Mutating an antibody Fv against a DUF2750 protein

The target was a DUF2750 domain-containing protein from Nitrospinaceae: MSQEMDENQFQTLIKLDPGQRYRFAIQKFIETEEVWSLAEDQLWAVGQDPMGRQFLPIWPHPDLANRCRTNNWTGYHPRVITLKAWQERWISGIHSANKFISVFPVPKAGAVMVSPERMRRDLDAQMNLGNQ

The starting heavy and light chains, each numbered sequentially: VH: EVQLQQSGPELVKPGASVKMSCKASGYTFTYAFMHWVKQKPGQGLEWIGYIIPYNGKTKYNEKFKGKATLTSDKSSSTAYMELSSLASEDSAVYYCARREGENGFSYWGQGTLVTVSA VL: NIMMTQSPSSLAVSAGEKVTMSCKSSQSLLDNLSLKRGLAWYQQKPGQSPKLLIYWLSYLESGVPDRFTGSGSGTDFTLTISSVQAEDLAVYYCHQDNRHHTFGGGTKLEIK

Predicted structure:
Amino acid sequence: MSQEMDENQFQTLIKLDPGQRYRFAIQKFIETEEVWSLAEDQLWAVGQDPMGRQFLPIWPHPDLANRCRTNNWTGYHPRVITLKAWQERWISGIHSANKFISVFPVPKAGAVMVSPERMRRDLDAQMNLGNQ
Amino acid sequence: EVQLQQSGPELVKPGASVKMSCKASGYTFTYAFMHWVKQKPGQGLEWIGYIIPYNGKTKYNEKFKGKATLTSDKSSSTAYMELSSLASEDSAVYYCARREGENGFSYWGQGTLVTVSA
Amino acid sequence: NIMMTQSPSSLAVSAGEKVTMSCKSSQSLLDNLSLKRGLAWYQQKPGQSPKLLIYWLSYLESGVPDRFTGSGSGTDFTLTISSVQAEDLAVYYCHQDNRHHTFGGGTKLEIK
């Protein structure tokens, strides 16, 4: 619990616009090698946007995910996916299931919605910048 | 490396309670659910339930509600299971286990043998 | 609850032979994201804790030899060992983890 997020940290991050939250999250996924979502064991939280697109929500921190346990997601809990598993299995699986990824949603605000392939490219690009 | 170290064997009388431990190391304890599994001698595996160390929430197999109580202590990275009102059918090896990411149970403790004897 | 049925309960083969064993679920194991089938296989050697071999129907756990193969569709699943070795003497369990957790009754593999 050495990485608990206090209210000031949370308020700072939720004031970022969706694009800023997306870039922040990509950096954190690489830095921590962790992707957080909400689950009840193997039942994962799935959302649907107003256009009918189904998505898996993800966050760069468990406390950020925990604060989004509202409405249909109150029975779910923060659960980590390693970046390795994300890149090797999850991205292709979400693609095959015709779903999208919502990156760093916050209460009462939208988030960047990306295709799994776009997120793969963004992760690869950011990792390559670290190599330069 | 991830390790799950369980407490030693228990010899107990019918009607008593026993509390066993599973100490985790090699990962952040609050990052993974801790599952418990029963195996009677010479028999198969039976899921008991899990605890979520992040917030202390639990889920139980209905068969074990009222029999097993799962708790955890974040500061010691230790999960606990208490079995109450012990009877001969509770004699078994009890495992703690966790997933690697969303795999199956990648990591298992060595098991705690509980023997209920009059 | 999802029931898991394994067959045969035991079998004996010679080293080098191909072995198949069966696991059947009472309902589909496709998860709510349609990402995977929540079917895993475990090996338990005498006196040891179970060891994960295969998860998501057919993905091999790290460090597990590639002679182990998981397959199946619908409610019928198979573990195959392409060329059995002496160290494969164990009981093998299938496991569903889509909703709660259910293990099959096990298949005991003996090496002649």

All structures and outcomes here were computed by comparing predicted interfaces, and none was measured.

1. The first variant paired heavy T30S with heavy R99Y and underperformed the starting design in silico. Heavy T30 had made no consistent contact, while heavy R99 had formed a salt bridge with target D41, rested against Q42 and sat near the like-charged R79. The variant had no reliable pose, and neither mutation could be blamed alone.

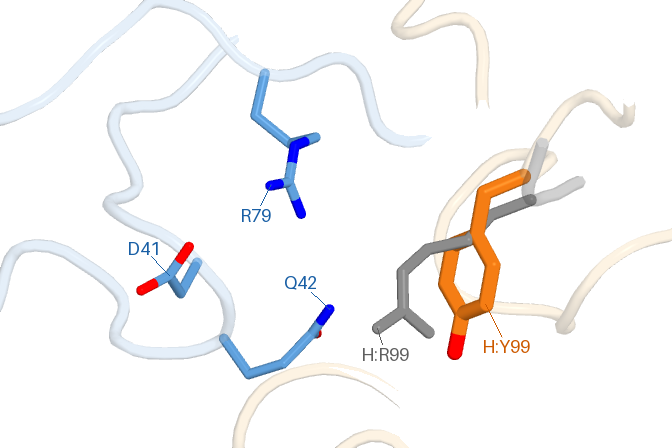
Heavy R99Y near target D41, Q42 and R79, with the old side chain gray, the new one orange and target residues blue. Here and below, any dashes link polar atoms that lie close in one sampled model; the text counts only contacts that most of the models share.

2. Heavy N55G, in CDR-H2, also underperformed in silico. The asparagine had hydrogen-bonded to target H77. Glycine cannot supply that side-chain bond and loosens the backbone, either of which might explain why the variant's placement was uncertain.

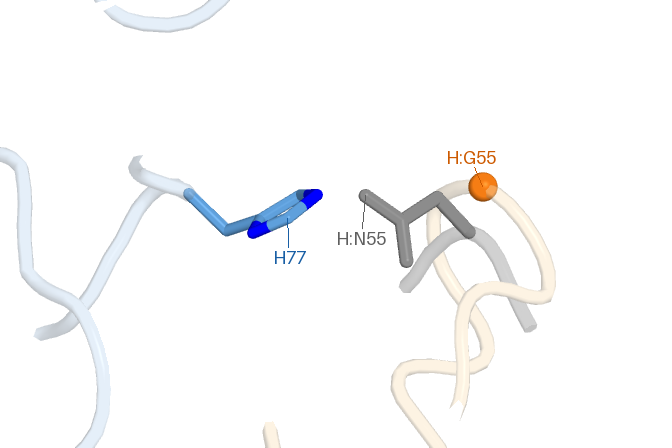
Heavy N55G beside target H77.

3. With heavy F33K, in CDR-H1, the variant underperformed by a wide margin in silico. The phenylalanine had lain against target D41. Lysine might seem a natural partner for an aspartate, but no dependable pose emerged, suggesting that the ring's shape mattered more than an added charge.

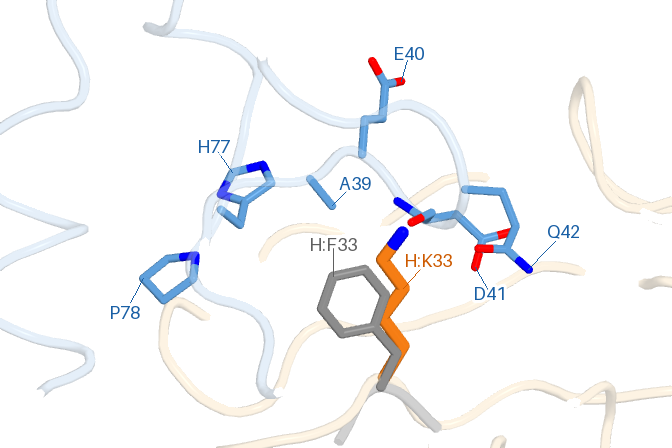
Heavy F33K overlaid on the earlier pose, near target E40, D41, Q42 and H77.

4. Heavy E100Y, in CDR-H3, greatly outperformed the starting design in silico and became the working design. Glutamate had only grazed target T82, whereas tyrosine packed against both V80 and T82, probably covering this strand surface better. Light W56 also reached target W90. The gain came even though heavy R99 lost target D41 and Q42, and light H101 lost its hydrogen bond to D41.

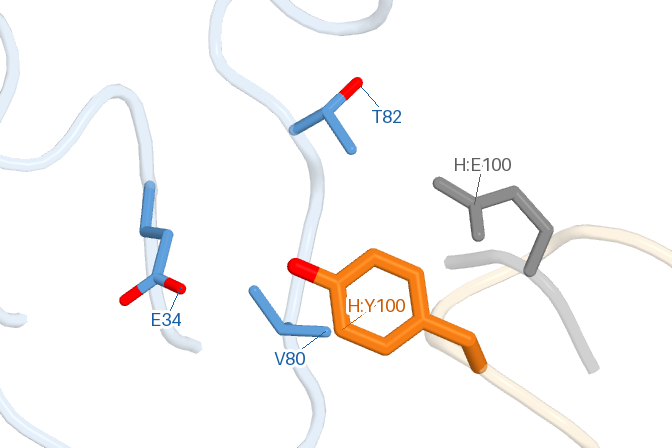
Heavy E100Y near target E34, V80 and T82, with the old binder overlaid on the new pose.

5. Heavy Y31F with heavy Y100F underperformed the working design badly in silico. Heavy Y31 had hydrogen-bonded to target S2 and nestled against E34, W36 and P62, while heavy Y100 had covered V80 and T82. Both rings stayed and both hydroxyls went, but without a trustworthy pose or separate variants, the cost of each remained unknown.

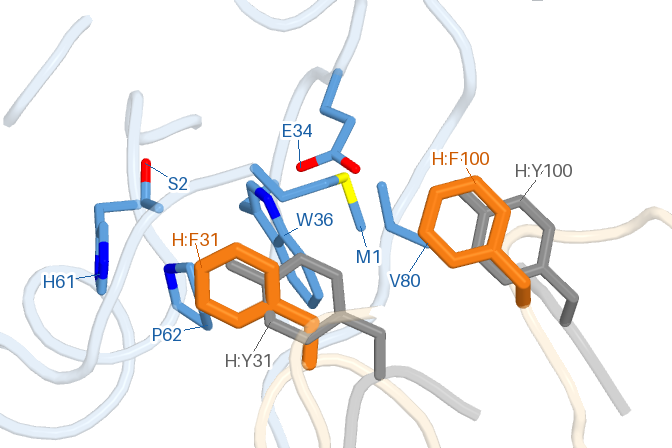
Heavy Y31F and Y100F near target S2, E34, W36, P62 and V80.

6. Light D31N, in CDR-L1, outperformed the working design in silico and was kept. Aspartate had brushed target Q42 and W44, and asparagine made no lasting contact. Light W56 moved from target W90 to A85, and light D97 lost a hydrogen bond to target Q42. These contacts did not explain the gain, though shedding a negative charge may have helped.

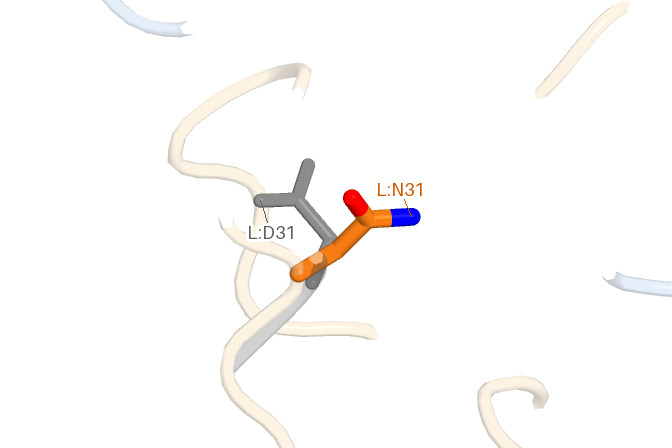
Light D31N, with the old binder overlaid on the new pose.

7. The next variant combined light L33Y and L35Y, and it underperformed severely in silico. Light L33 had fitted against target W44, W90 and K99, and light L35 against S92 and G93. No convincing pose was found, perhaps because one or both tyrosines were too bulky.

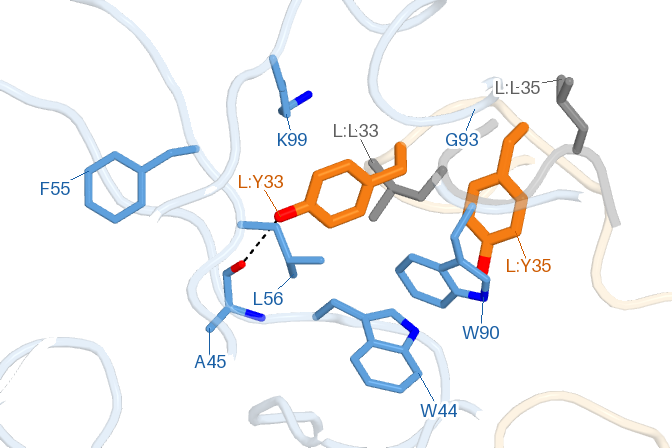
Light L33Y and L35Y near target W44, W90, G93 and K99.

8. Light S34A strongly underperformed in silico. Serine had touched target W90, and alanine did not hold that contact. Some contacts appeared, including a salt bridge from heavy K59 to target E40, but heavy Y54, N55 and Y100 lost target P78, H77 and T82, respectively. Removing a hydroxyl seemed to have shifted the wider interface.

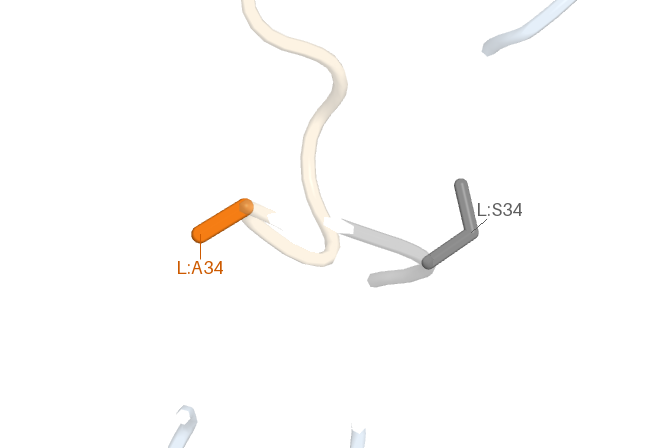
Light S34A, with the old binder overlaid on the new pose.

9. In silico, light L35N underperformed the working design by a large margin. Leucine had packed against target S92 and G93, which asparagine hardly reached. Heavy F33 gained target H77, but heavy Y54 lost P62 and P78, and heavy E102 lost W44. In this setting, the amide apparently offered nothing to replace the lost packing.

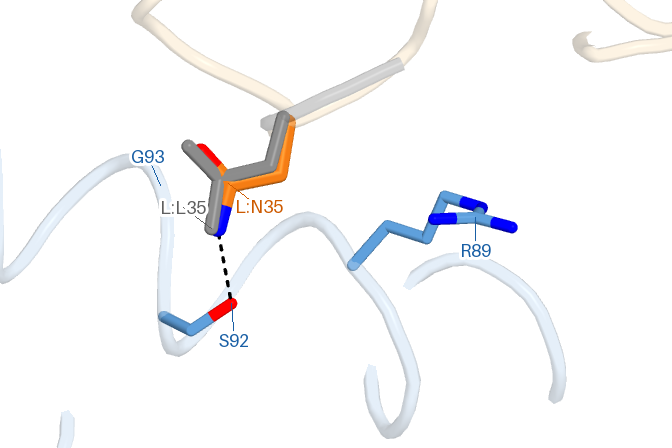
Light L35N near target R89, S92 and G93.

10. Heavy R99Q together with light G38Y outperformed the working design in silico, and both were carried forward. Glutamine removed a positive charge beside target R79. Where light G38 had lacked a stable contact, tyrosine leaned on target Q42 and hydrogen-bonded to it. Light N31 and D97 also gained hydrogen bonds with that residue, although light W56 lost target R89. Reduced repulsion and a better-held Q42 were both plausible causes, and the variant could not separate them.

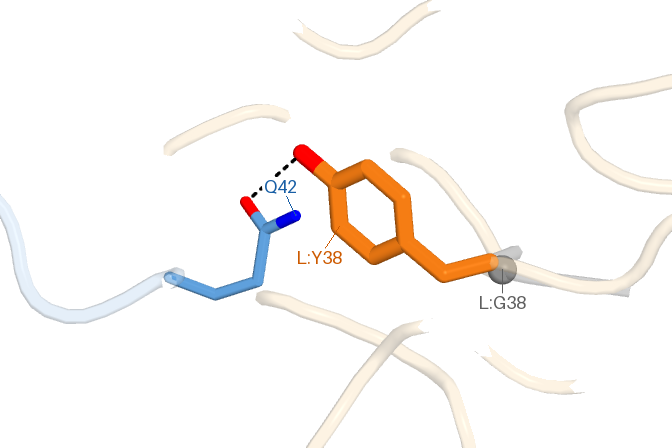
Light G38Y beside target Q42.

11. Light L35N, made on this updated working design, outperformed it in silico and was retained. In place of leucine's contacts with target S92 and G93, asparagine packed against R89 and G93 and made a backbone hydrogen bond to R89. The same mutation had thus reversed its effect, presumably because heavy Q99, light Y38 or both had changed how the loop met the target helix.

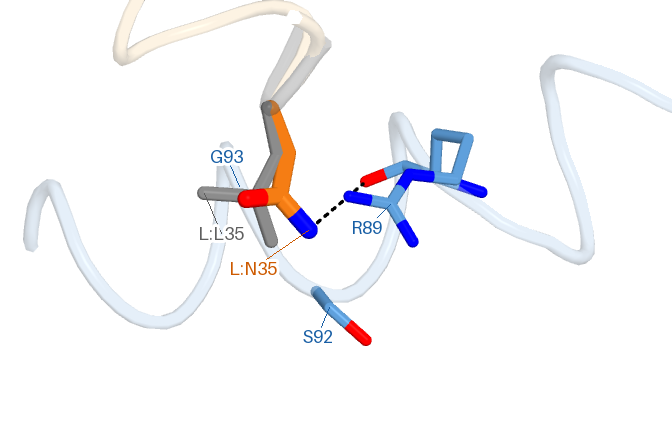
Light L35N near target R89, S92 and G93.

12. Heavy K59R performed about as well as the working design in silico and was not adopted. Arginine formed the same salt bridges to target E40 and D41 as lysine, suggesting that this acidic loop accepted either positive side chain.

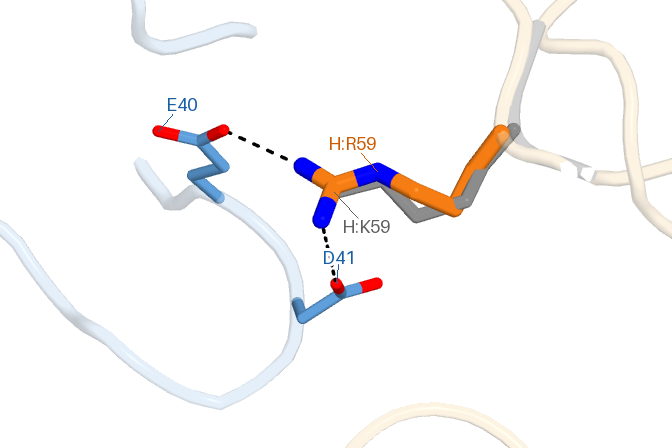
Heavy K59R beside target E40 and D41.

13. Heavy Y31N left performance essentially unchanged in silico, so tyrosine stayed. It had hydrogen-bonded to target Q3 and H61 and packed against E34, W36 and P62, whereas asparagine kept only W36. The contacts did not explain why so much could be lost so cheaply.

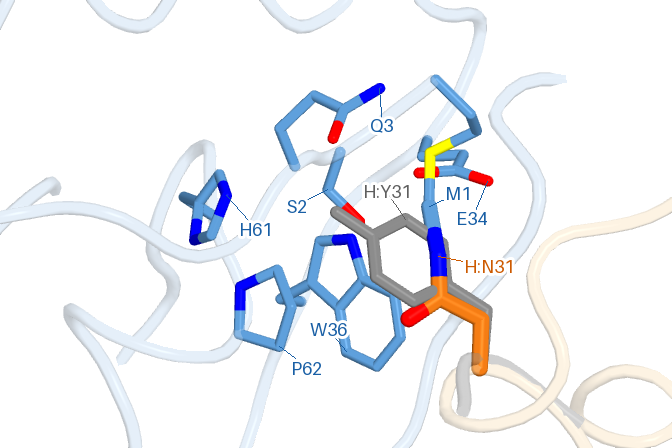
Heavy Y31N near target Q3, E34, W36, H61 and P62.

14. The variant carrying light S34E underperformed in silico. Like alanine, glutamate gave up serine's contact with target W90. Light N31 traded its hydrogen bond to the target Q42 backbone for packing, light L33 lost target I94, and heavy E102 lost W44. A new hydrogen bond from heavy Q99 to target R79 evidently did not compensate.

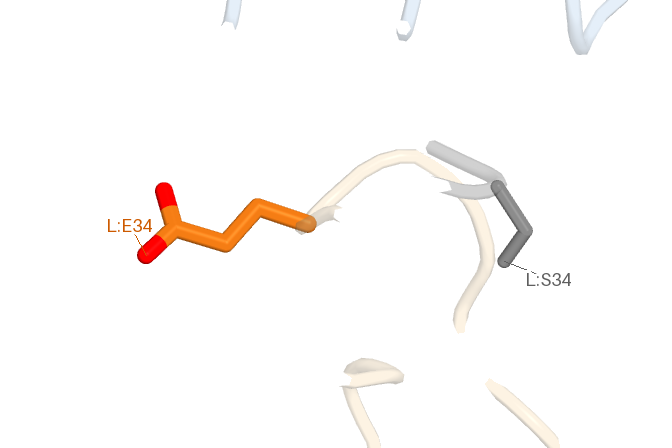
Light S34E, with the old binder overlaid on the new pose.

15. Light L33N underperformed the working design in silico. Leucine had sat against target W90, I94 and K99, while asparagine lay against L43 and W44, hydrogen-bonding to the W44 backbone. Despite some gains elsewhere, light N35 lost target R89 and heavy K59 lost E40. The new polar bond was probably a poor exchange for hydrophobic packing.

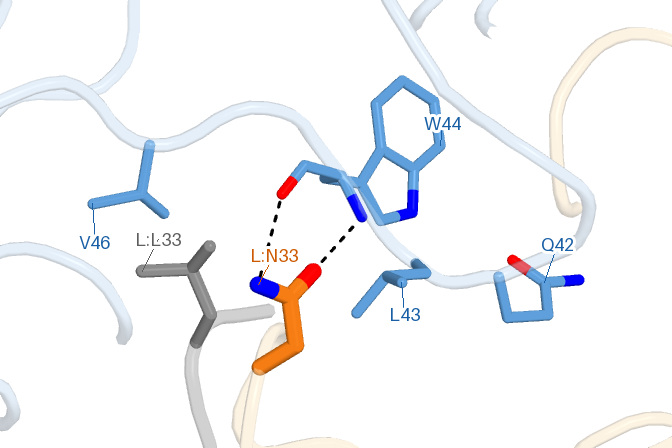
Light L33N near target Q42, L43, W44 and V46, with the old binder overlaid on the new pose.

16. Heavy Y50E with heavy G101D markedly underperformed in silico. Heavy Y50 had hydrogen-bonded to target D41, and glutamate put a like charge there instead. Heavy D101 kept glycine's backbone hydrogen bond to target R79 and touched T82, which heavy Y100 lost. Repulsion and crowding were both possible, but neither mutation was tested alone.

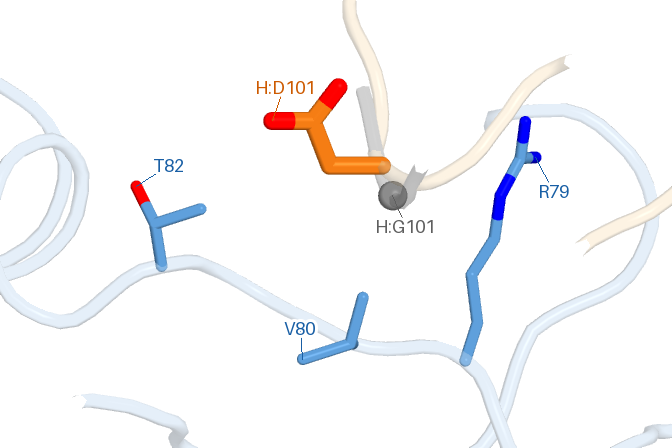
Heavy G101D near target R79, V80 and T82.

The best design came from variant 11 and carried heavy R99Q and E100Y with light D31N, L35N and G38Y. It far outperformed the start in silico, with a confidently predicted interface.

Its sequence was: VH: EVQLQQSGPELVKPGASVKMSCKASGYTFTYAFMHWVKQKPGQGLEWIGYIIPYNGKTKYNEKFKGKATLTSDKSSSTAYMELSSLASEDSAVYYCARQYGENGFSYWGQGTLVTVSA VL: NIMMTQSPSSLAVSAGEKVTMSCKSSQSLLNNLSNKRYLAWYQQKPGQSPKLLIYWLSYLESGVPDRFTGSGSGTDFTLTISSVQAEDLAVYYCHQDNRHHTFGGGTKLEIK

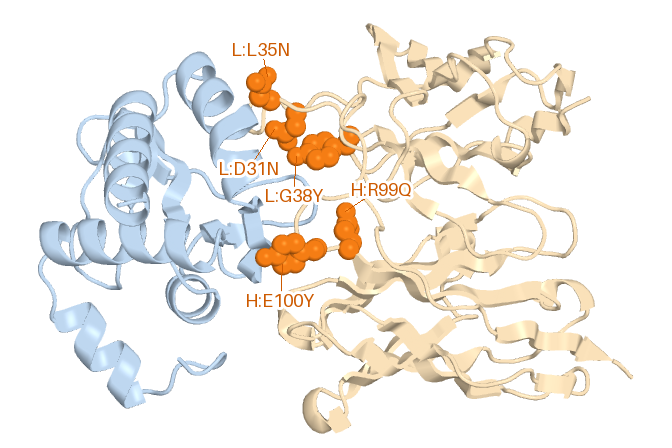
The final complex, with the target pale blue, the binder pale orange and side chains that differ from the start as orange spheres.

For this target, the predictions favored tyrosine at heavy 100, covering target V80 and T82 and, in the final model, hydrogen-bonding to E34. Around target E40 and D41, they favored lysine or arginine at heavy 59 and retaining tyrosine at heavy 50. Target Q42 was held by hydrogen bonds from light N31, Y38 and D97, with light Y38 favored in combination with a neutral glutamine at heavy 99. Along the target helix from R89 to I94, the preferred residues were a hydrophobic leucine at light 33, serine at light 34 and, only once heavy Q99 and light Y38 were present, asparagine at light 35. Heavy 31 tolerated a smaller side chain.

The predictions argued against lysine in place of the heavy F33 ring, glycine at heavy 55, asparagine at light 33, and alanine or glutamate at light 34. As pairs, they also disfavored serine at heavy 30 with tyrosine at heavy 99, phenylalanines at heavy 31 and 100, tyrosines at light 33 and 35, and acids at heavy 50 and 101.